The target is a TonB C-terminal domain-containing protein from Weeksellaceae.

Target sequence: MKKILLFILLTTISTFCFSQESVKYPIFPGCNKYKTNEELSKCFSEKLWYELNDQTQDSSEDFFKENKSVHELTLYFTVKKDGKVTNYSFSNDSDALISTTYLKRISKVFKYYEQKGKKIIPASENNKYKDFTITFKVKYKG

Starting antibody Fv, with heavy (HC) and light (LC) chains each numbered sequentially: VH: EVQLVESGGGLVQPGGSLRLSCAASGFTVSERSISWVRQAPGKGLEWVASILPEIDMMDYADSVKGRFTISADTSKNTAYLQMNSLRAEDTAVYYCARLDKSNRFFDLWGQGTLVTVSS VL: DIQMTQSPSSLSASVGDRVTITCRASQDIRNTLAWYQQKPGKAPKLLIYSASSLQSGVPSRFSGSGSGTDFTLTISSLQPEDFATYYCQQTRILPWTFGQGTKVEIK

Backbone model:
Amino acid sequence: MKKILLFILLTTISTFCFSQESVKYPIFPGCNKYKTNEELSKCFSEKLWYELNDQTQDSSEDFFKENKSVHELTLYFTVKKDGKVTNYSFSNDSDALISTTYLKRISKVFKYYEQKGKKIIPASENNKYKDFTITFKVKYKG
Amino acid sequence: EVQLVESGGGLVQPGGSLRLSCAASGFTVSERSISWVRQAPGKGLEWVASILPEIDMMDYADSVKGRFTISADTSKNTAYLQMNSLRAEDTAVYYCARLDKSNRFFDLWGQGTLVTVSS
Amino acid sequence: DIQMTQSPSSLSASVGDRVTITCRASQDIRNTLAWYQQKPGKAPKLLIYSASSLQSGVPSRFSGSGSGTDFTLTISSLQPEDFATYYCQQTRILPWTFGQGTKVEIK
Repeated sequence: MKKILLFILLTTISTFCFSQESVKYPIFPGCNKYKTNEELSKCFSEKLWYELNDQTQDSSEDFFKENKSVHELTLYFTVKKDGKVTNYSFSNDSDALISTTYLKRISKVFKYYEQKGKKIIPASENNKYKDFTITFKVKYKG
Repeated sequence: EVQLVESGGGLVQPGGSLRLSCAASGFTVSERSISWVRQAPGKGLEWVASILPEIDMMDYADSVKGRFTISADTSKNTAYLQMNSLRAEDTAVYYCARLDKSNRFFDLWGQGTLVTVSS
Repeated sequence: DIQMTQSPSSLSASVGDRVTITCRASQDIRNTLAWYQQKPGKAPKLLIYSASSLQSGVPSRFSGSGSGTDFTLTISSLQPEDFATYYCQQTRILPWTFGQGTKVEIK
């Protein structure tokens, strides 16, 4: 009942990245076999979602008691040109507690990968790394 | 003892700047969300800004976006509110407040520091 | 933005009275509601969190109820030290907003 994550995110991310088509999307560890931004963004989101699904312990017990509708969060974070991830935020129409909970878990996933020597390859343009802000959408039913 | 202590309030002219400090003791600021909440004389409470230093996440009320900047220095266990382009309507007592670990509510408040914006 | 509306804006009551204050949210906030007490010249103090949970150190005469859009703070037997202004607050979505306050005066 607490394990509802939707893959609508992959399509949305690809659409939102059209203005950055000349910039190669960041590469999540294990996604380097893909070449297009659509494939890279899908792979990034699927691997991040998988890590979050294994760690999804919703700390908002009251949320599930009183909510039967579909909920959506829009989360933001920036993959820096040095491979660090910063600038976590969420949209104003996203639940603040649940968004903050997911963003903390996302941060822990990136720290874990760094400790294992599995670094995110930053976005690049003309062989130069760039900062890139990822929009990560979570859709779930309580 | 767990506490928050604000400082830096005072009298300033419209268009001026002030920097407020919120010194924490008895807990580590890097692990908690710290907010500024203000109260104009004789009025209610208004949330101004929040910071979660753990992931460098900042949020602002629309009325202060672009003019105020919240920050934290974890080595000093202190949060700050830089207030620029001050207006008369910014006159208030400014409280810093801590978000509870398990809840989304302010379980610890400082005593407040008065900011007066007047010609 | 979610507007929080308290009723009444003020009230007078005698020691020992049962006092009820209501708070209405302009949209569903589930149970993400807190009640604060503020005495003149002092910072607010958290009384109730998550609509109905009593904060540690708060007397059991205080209770909260409700979910969704309609919430109530109850003081079962008013004491002289309960003379204060009470605020509700939501933290479901930004900006976090407070009710306008309810001043409780002792007759």

All structures and binding effects described here were computed, and only experiments could confirm them.

## Variant 1: HC N103H

The first swap was HC N103H, in CDR-H3, where the asparagine had no stable contact with the target. The calculation neither favored nor disfavored it. The histidine formed a hydrogen bond to target K104, but an exposed bond of this kind competes with water and may bring little net gain. The starting sequence remained the best design so far.

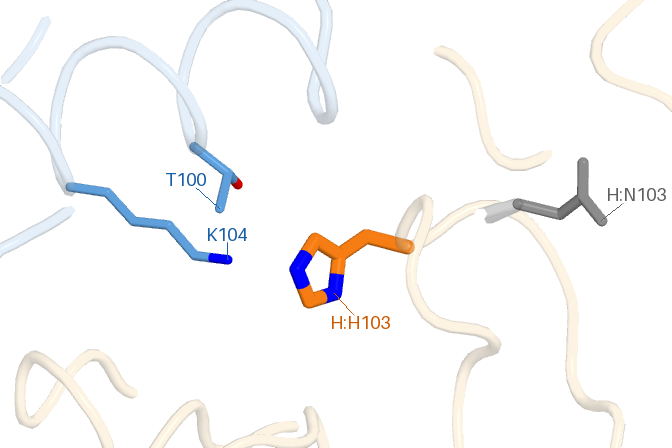
HC N103H near target T100 and K104, with the old binder overlaid on the new pose, the old side chain gray, the new one orange and target residues blue. Throughout, dashed lines are the polar contacts of just the one model drawn; the description keeps to bonds found in a majority of the models.

## Variant 2: HC I55V

In CDR-H2, HC I55 rested against target Y88 and L103. Shortening it by one carbon, HC I55V, was predicted to be damaging. Valine still met Y88 and also touched K104, but no longer reached L103. The extra length of isoleucine probably helped fill the hydrophobic space between the target's loop and helix, and it was retained.

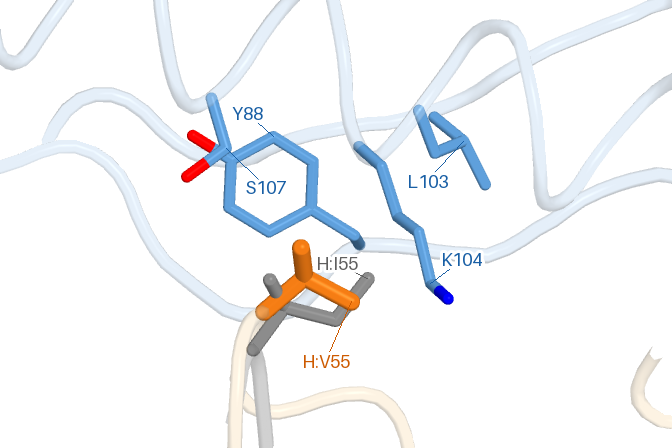
HC I55V with target Y88, L103, K104 and S107.

## Variant 3: HC L52N and I55P

Two CDR-H2 swaps came together: HC L52N replaced a leucine lying against target K104, and HC I55P replaced the isoleucine touching Y88 and L103. The calculation strongly disfavored the pair, and both were dropped.

The asparagine found no lasting partner, while the proline met target Y88, K104 and S107. HC E54 traded its salt bridge with target K104 for one with K111, and HC M57 left target S89 and T100 while gaining L103. The loop seems to have shifted along the helix, though neither swap could be blamed individually.

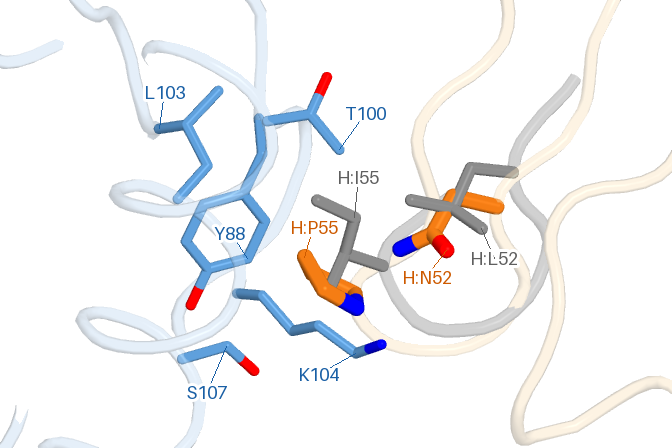
HC L52N and I55P with target Y88, T100, L103, K104 and S107.

## Variant 4: HC M57Y

HC M57Y put a tyrosine in place of the CDR-H2 methionine that nestled among target Y88, S89, F90 and T100. This was predicted to be severely damaging. No reliable model of the complex emerged, so new contacts could not be assigned. A rigid ring may have fitted poorly where the flexible methionine could bend to the surface. Methionine stayed.

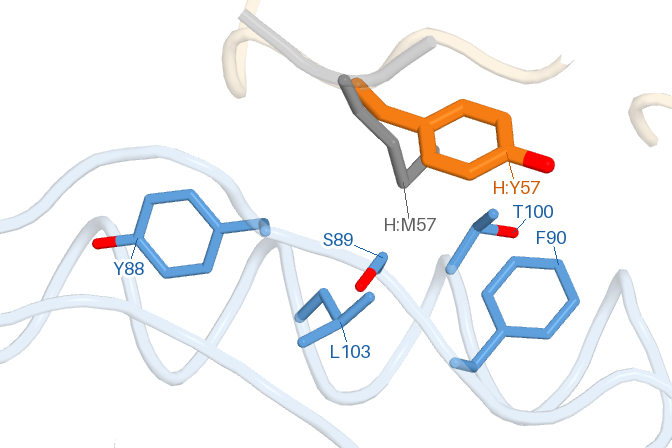
HC M57Y with target Y88, S89, F90, T100 and L103.

## Variant 5: LC R92N

LC R92, in CDR-L3, made a backbone-to-backbone hydrogen bond with target A96. The swap LC R92N was disfavored by the calculation and was not kept. The backbone bond survived, so the contacts did not explain the result. One possibility is that the arginine's positive charge was useful near the acidic target residue D95.

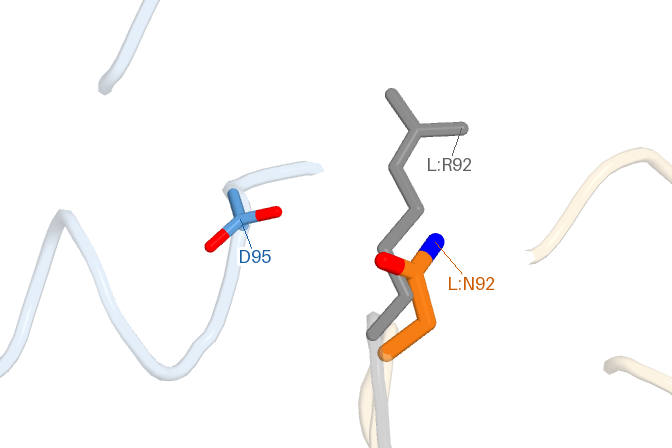
LC R92N beside target D95.

## Variant 6: HC M57F and LC S50D

HC M57F exchanged the methionine touching target Y88, S89, F90 and T100, while LC S50D changed a CDR-L2 serine with no regular target contact. Together they were predicted to be damaging, and neither was carried forward.

Phenylalanine held on to S89 and F90 but lost Y88 and T100, and the aspartate stayed clear of the target. As with tyrosine, a ring appeared to suit this site less well than methionine, although the added negative charge could also have contributed.

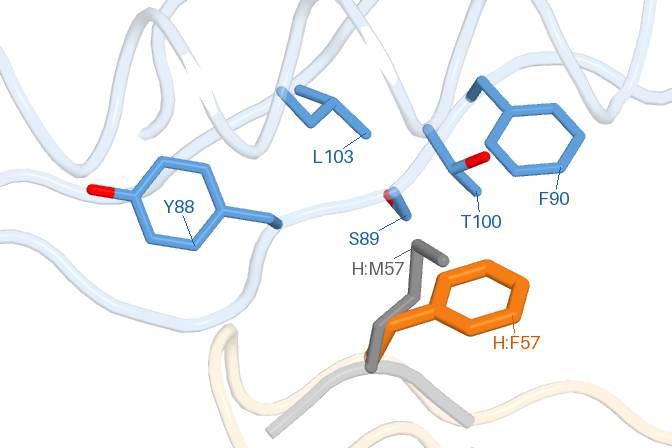
HC M57F with target Y88, S89, F90, T100 and L103.

## Variant 7: HC I55R

HC I55R introduced a long, charged side chain where isoleucine contacted target Y88 and L103. The calculation disfavored it heavily, and the complex could not be modelled with confidence. Arginine was probably a poor match both for this hydrophobic spot and for the adjoining helix, which already carried positive charges such as target K104. The starting sequence was still the best design so far.

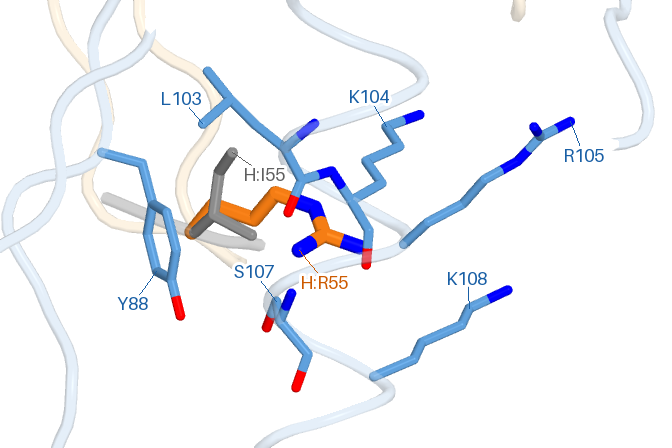
HC I55R overlaid on the earlier design's pose, with target Y88, L103, K104, R105, S107 and K108.

## Variant 8: LC N31I

The asparagine replaced in LC N31I sat in CDR-L1 without a consistent target partner. This swap was predicted to be tolerated, with no clear benefit. Isoleucine made no lasting contact either, suggesting that a more hydrophobic side chain had nothing to cover here. It was not adopted.

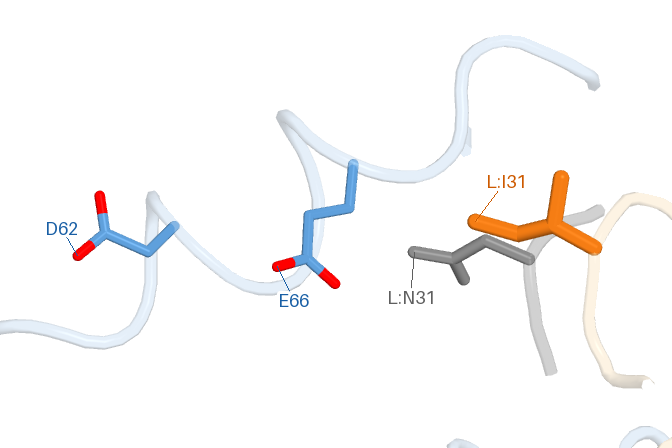
LC N31I with target D62 and E66.

## Variant 9: HC R104F

In CDR-H3, HC R104 formed a salt bridge with target D95 and leaned against L97. HC R104F, which put an aromatic ring in its place, was favored by the calculation and became the best design so far.

The salt bridge was gone, but phenylalanine lay across target A96, L97 and T100, a largely nonpolar patch on the helix. Covering that patch may have helped. Removing the arginine may also have been useful in itself, since LC R30 already supplied a positive partner for target D95.

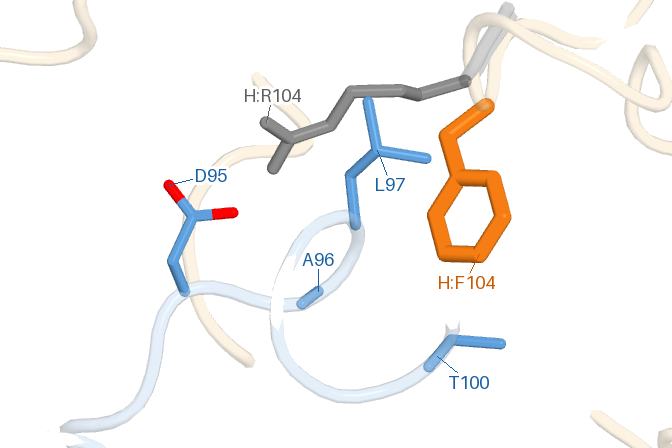
HC R104F with target D95, A96, L97 and T100.

## Variant 10: HC F104D and LC I93V

HC F104D replaced the new ring on target A96, L97 and T100. It was paired with LC I93V, at a CDR-L3 isoleucine that only grazed the target loop from N92 to D95. The calculation found little difference from the best design so far, which therefore kept HC F104 and LC I93.

The aspartate touched target L97 and hydrogen-bonded to its backbone, the valine settled against target D93, and HC M57 lost target S89. A negative charge can suit the exposed backbone amides at the start of a helix. A ring thus did not seem essential at HC 104, although the valine could have masked a loss.

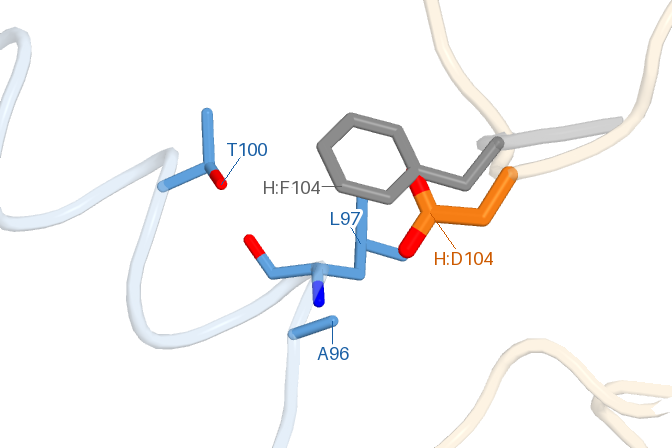
HC F104D with target A96, L97 and T100.

## Variant 11: HC I55G

HC I55G removed the side chain that contacted target Y88 and L103. The predicted damage was large, and the model offered no dependable binding arrangement. Glycine presumably left the hydrophobic space empty and made the loop more flexible. Taken with valine, proline and arginine, this pointed to a need for a nonpolar side chain of about the size of isoleucine, which was kept.

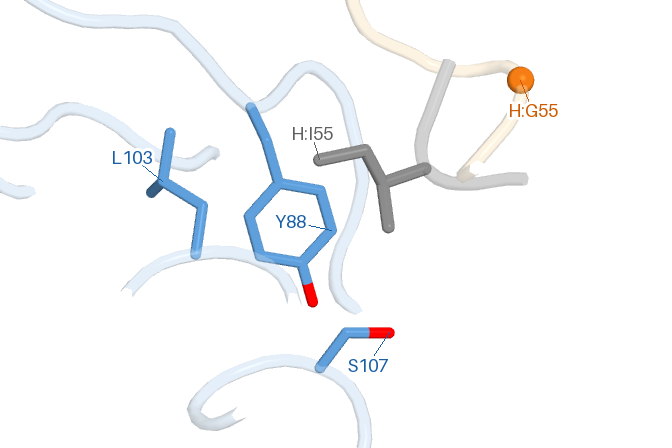
HC I55G overlaid on the earlier design's pose, with target Y88, L103 and S107.

## Variant 12: LC T32I and I93F

LC T32I changed a CDR-L1 threonine with no persistent target contact, and LC I93F enlarged the residue that skimmed target N92, D93, S94 and D95. The combination was predicted to be advantageous, and both swaps joined HC F104 in the best design so far.

Phenylalanine made firmer contact with D93, S94 and D95, while the new isoleucine remained away from the target. A flat ring can lie along the backbone and side-chain carbons of even a polar loop. That was a plausible source of the gain, but an indirect effect of LC I32 could not be excluded.

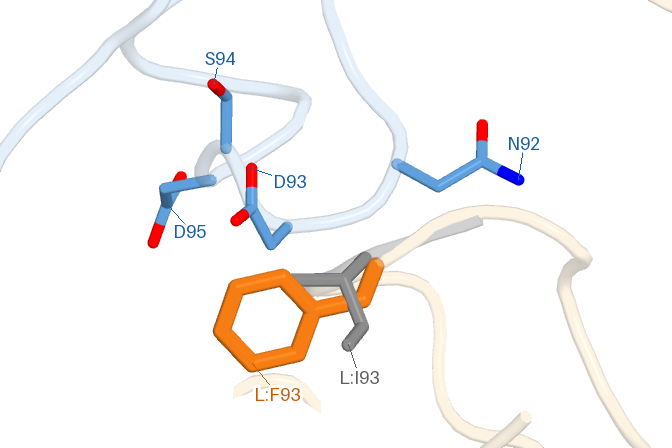
LC I93F with target N92, D93, S94 and D95.

## Variant 13: HC E54Y

HC E54, in CDR-H2, lay alongside target K104 and formed a salt bridge with it. The calculation disfavored the swap HC E54Y. Tyrosine only brushed target S107, K108 and K111, which apparently did not make up for the lost charge pair on this lysine-rich helix. Glutamate was retained.

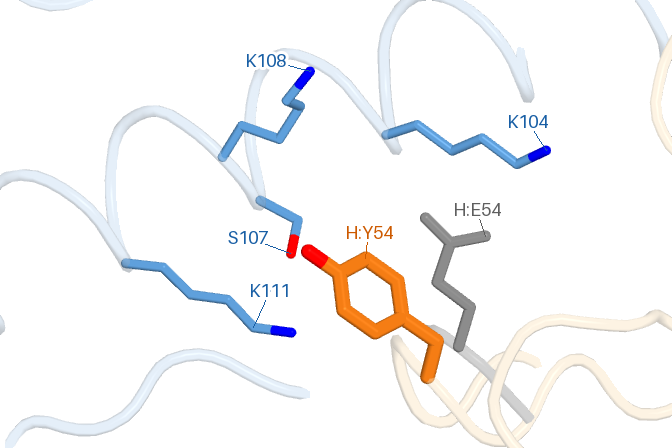
HC E54Y with target K104, S107, K108 and K111.

## Variant 14: HC K101Q and LC I29V

This variant combined HC K101Q in CDR-H3 with LC I29V in CDR-L1, at positions where neither original residue regularly met the target. Both together were predicted to be tolerated, without a clear advantage. Glutamine lightly touched target L97 and K104, valine had no stable contact, and LC R92 drew closer against target D95. These adjustments were probably too minor to matter, and neither swap was taken forward.

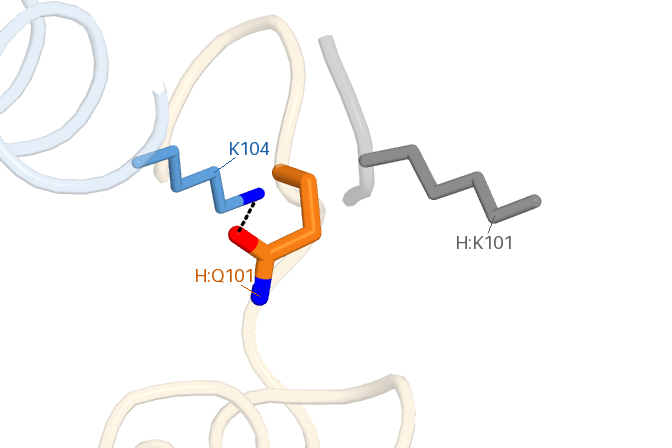
HC K101Q near target K104.

## Variant 15: LC F93P

LC F93P exchanged the ring lying along target D93, S94 and D95 for a proline. It was predicted to be damaging, so phenylalanine stayed.

Proline made only glancing contact with target N92 and S94. A hydrogen bond from LC R30 to target N67 and closer contact between LC R92 and target D95 did not compensate. Since LC I32 was still present, the result supported a role for the ring, though proline may also have strained the loop's backbone.

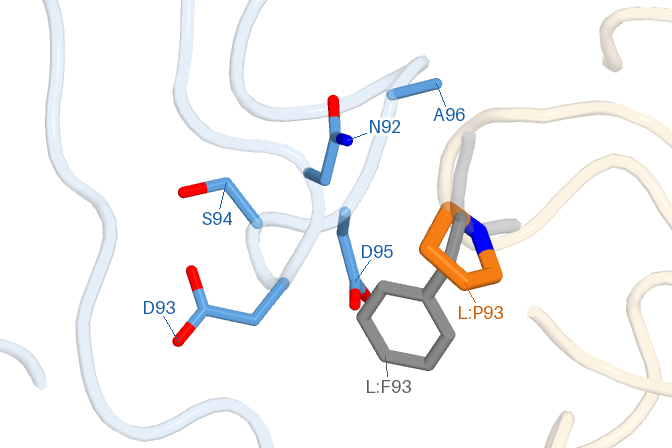
LC F93P with target N92, D93, S94, D95 and A96.

## Variant 16: LC R92D

In the best design so far, LC R92 formed a salt bridge with target D95 as well as its backbone bond to A96. Reversing the charge with LC R92D was disfavored by the calculation. The backbone bond persisted, but the aspartate now sat close to the like charge of D95. Together with the asparagine result, this suggested that the positive side chain mattered, and arginine was kept.

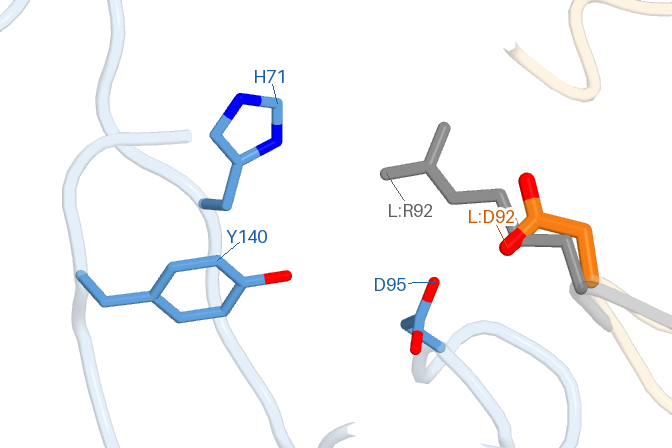
LC R92D with target H71, D95 and Y140.

## What this target wants from a binder

The best design overall was variant 12, carrying HC R104F, LC T32I and LC I93F. The calculation strongly favored it over the starting antibody, and its interface was modelled with confidence.

Final sequence: VH: EVQLVESGGGLVQPGGSLRLSCAASGFTVSERSISWVRQAPGKGLEWVASILPEIDMMDYADSVKGRFTISADTSKNTAYLQMNSLRAEDTAVYYCARLDKSNFFFDLWGQGTLVTVSS VL: DIQMTQSPSSLSASVGDRVTITCRASQDIRNILAWYQQKPGKAPKLLIYSASSLQSGVPSRFSGSGSGTDFTLTISSLQPEDFATYYCQQTRFLPWTFGQGTKVEIK

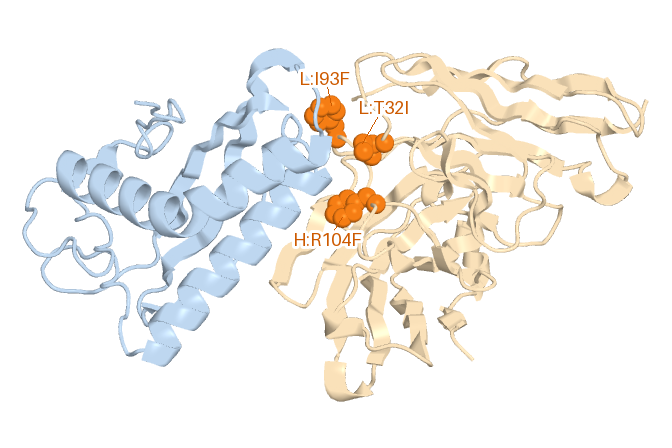
The final complex, with the target pale blue, the binder pale orange and side chains that differ from the start as orange spheres.

On the heavy chain, the predictions favored fitted nonpolar side chains in CDR-H2: isoleucine at HC 55 against target Y88 and L103, and flexible methionine at HC 57 among target Y88, S89, F90 and T100. Beside them, target K104 was best served by the negative charge of HC E54, with HC L52 alongside. At HC 104, phenylalanine over target A96, L97 and T100 was preferred to arginine, and aspartate appeared workable in a paired swap.

On the light chain, the predictions favored arginine at LC 92 near target D95 and a broad ring at LC 93 along the target's D93 to D95 loop. LC R30 paired with target D95, LC L94 touched target F90 and LC W96 touched target A96, but these residues were never varied. The contribution of LC I32 remained unresolved.

The calculations argued against shrinking HC 55 or making it positive, placing rings at HC 57, giving up the acid at HC 54, removing or reversing the charge at LC 92, and using proline at LC 93. Swaps at the fringe, at HC 101, HC 103, LC 29 and LC 31, offered little predicted gain.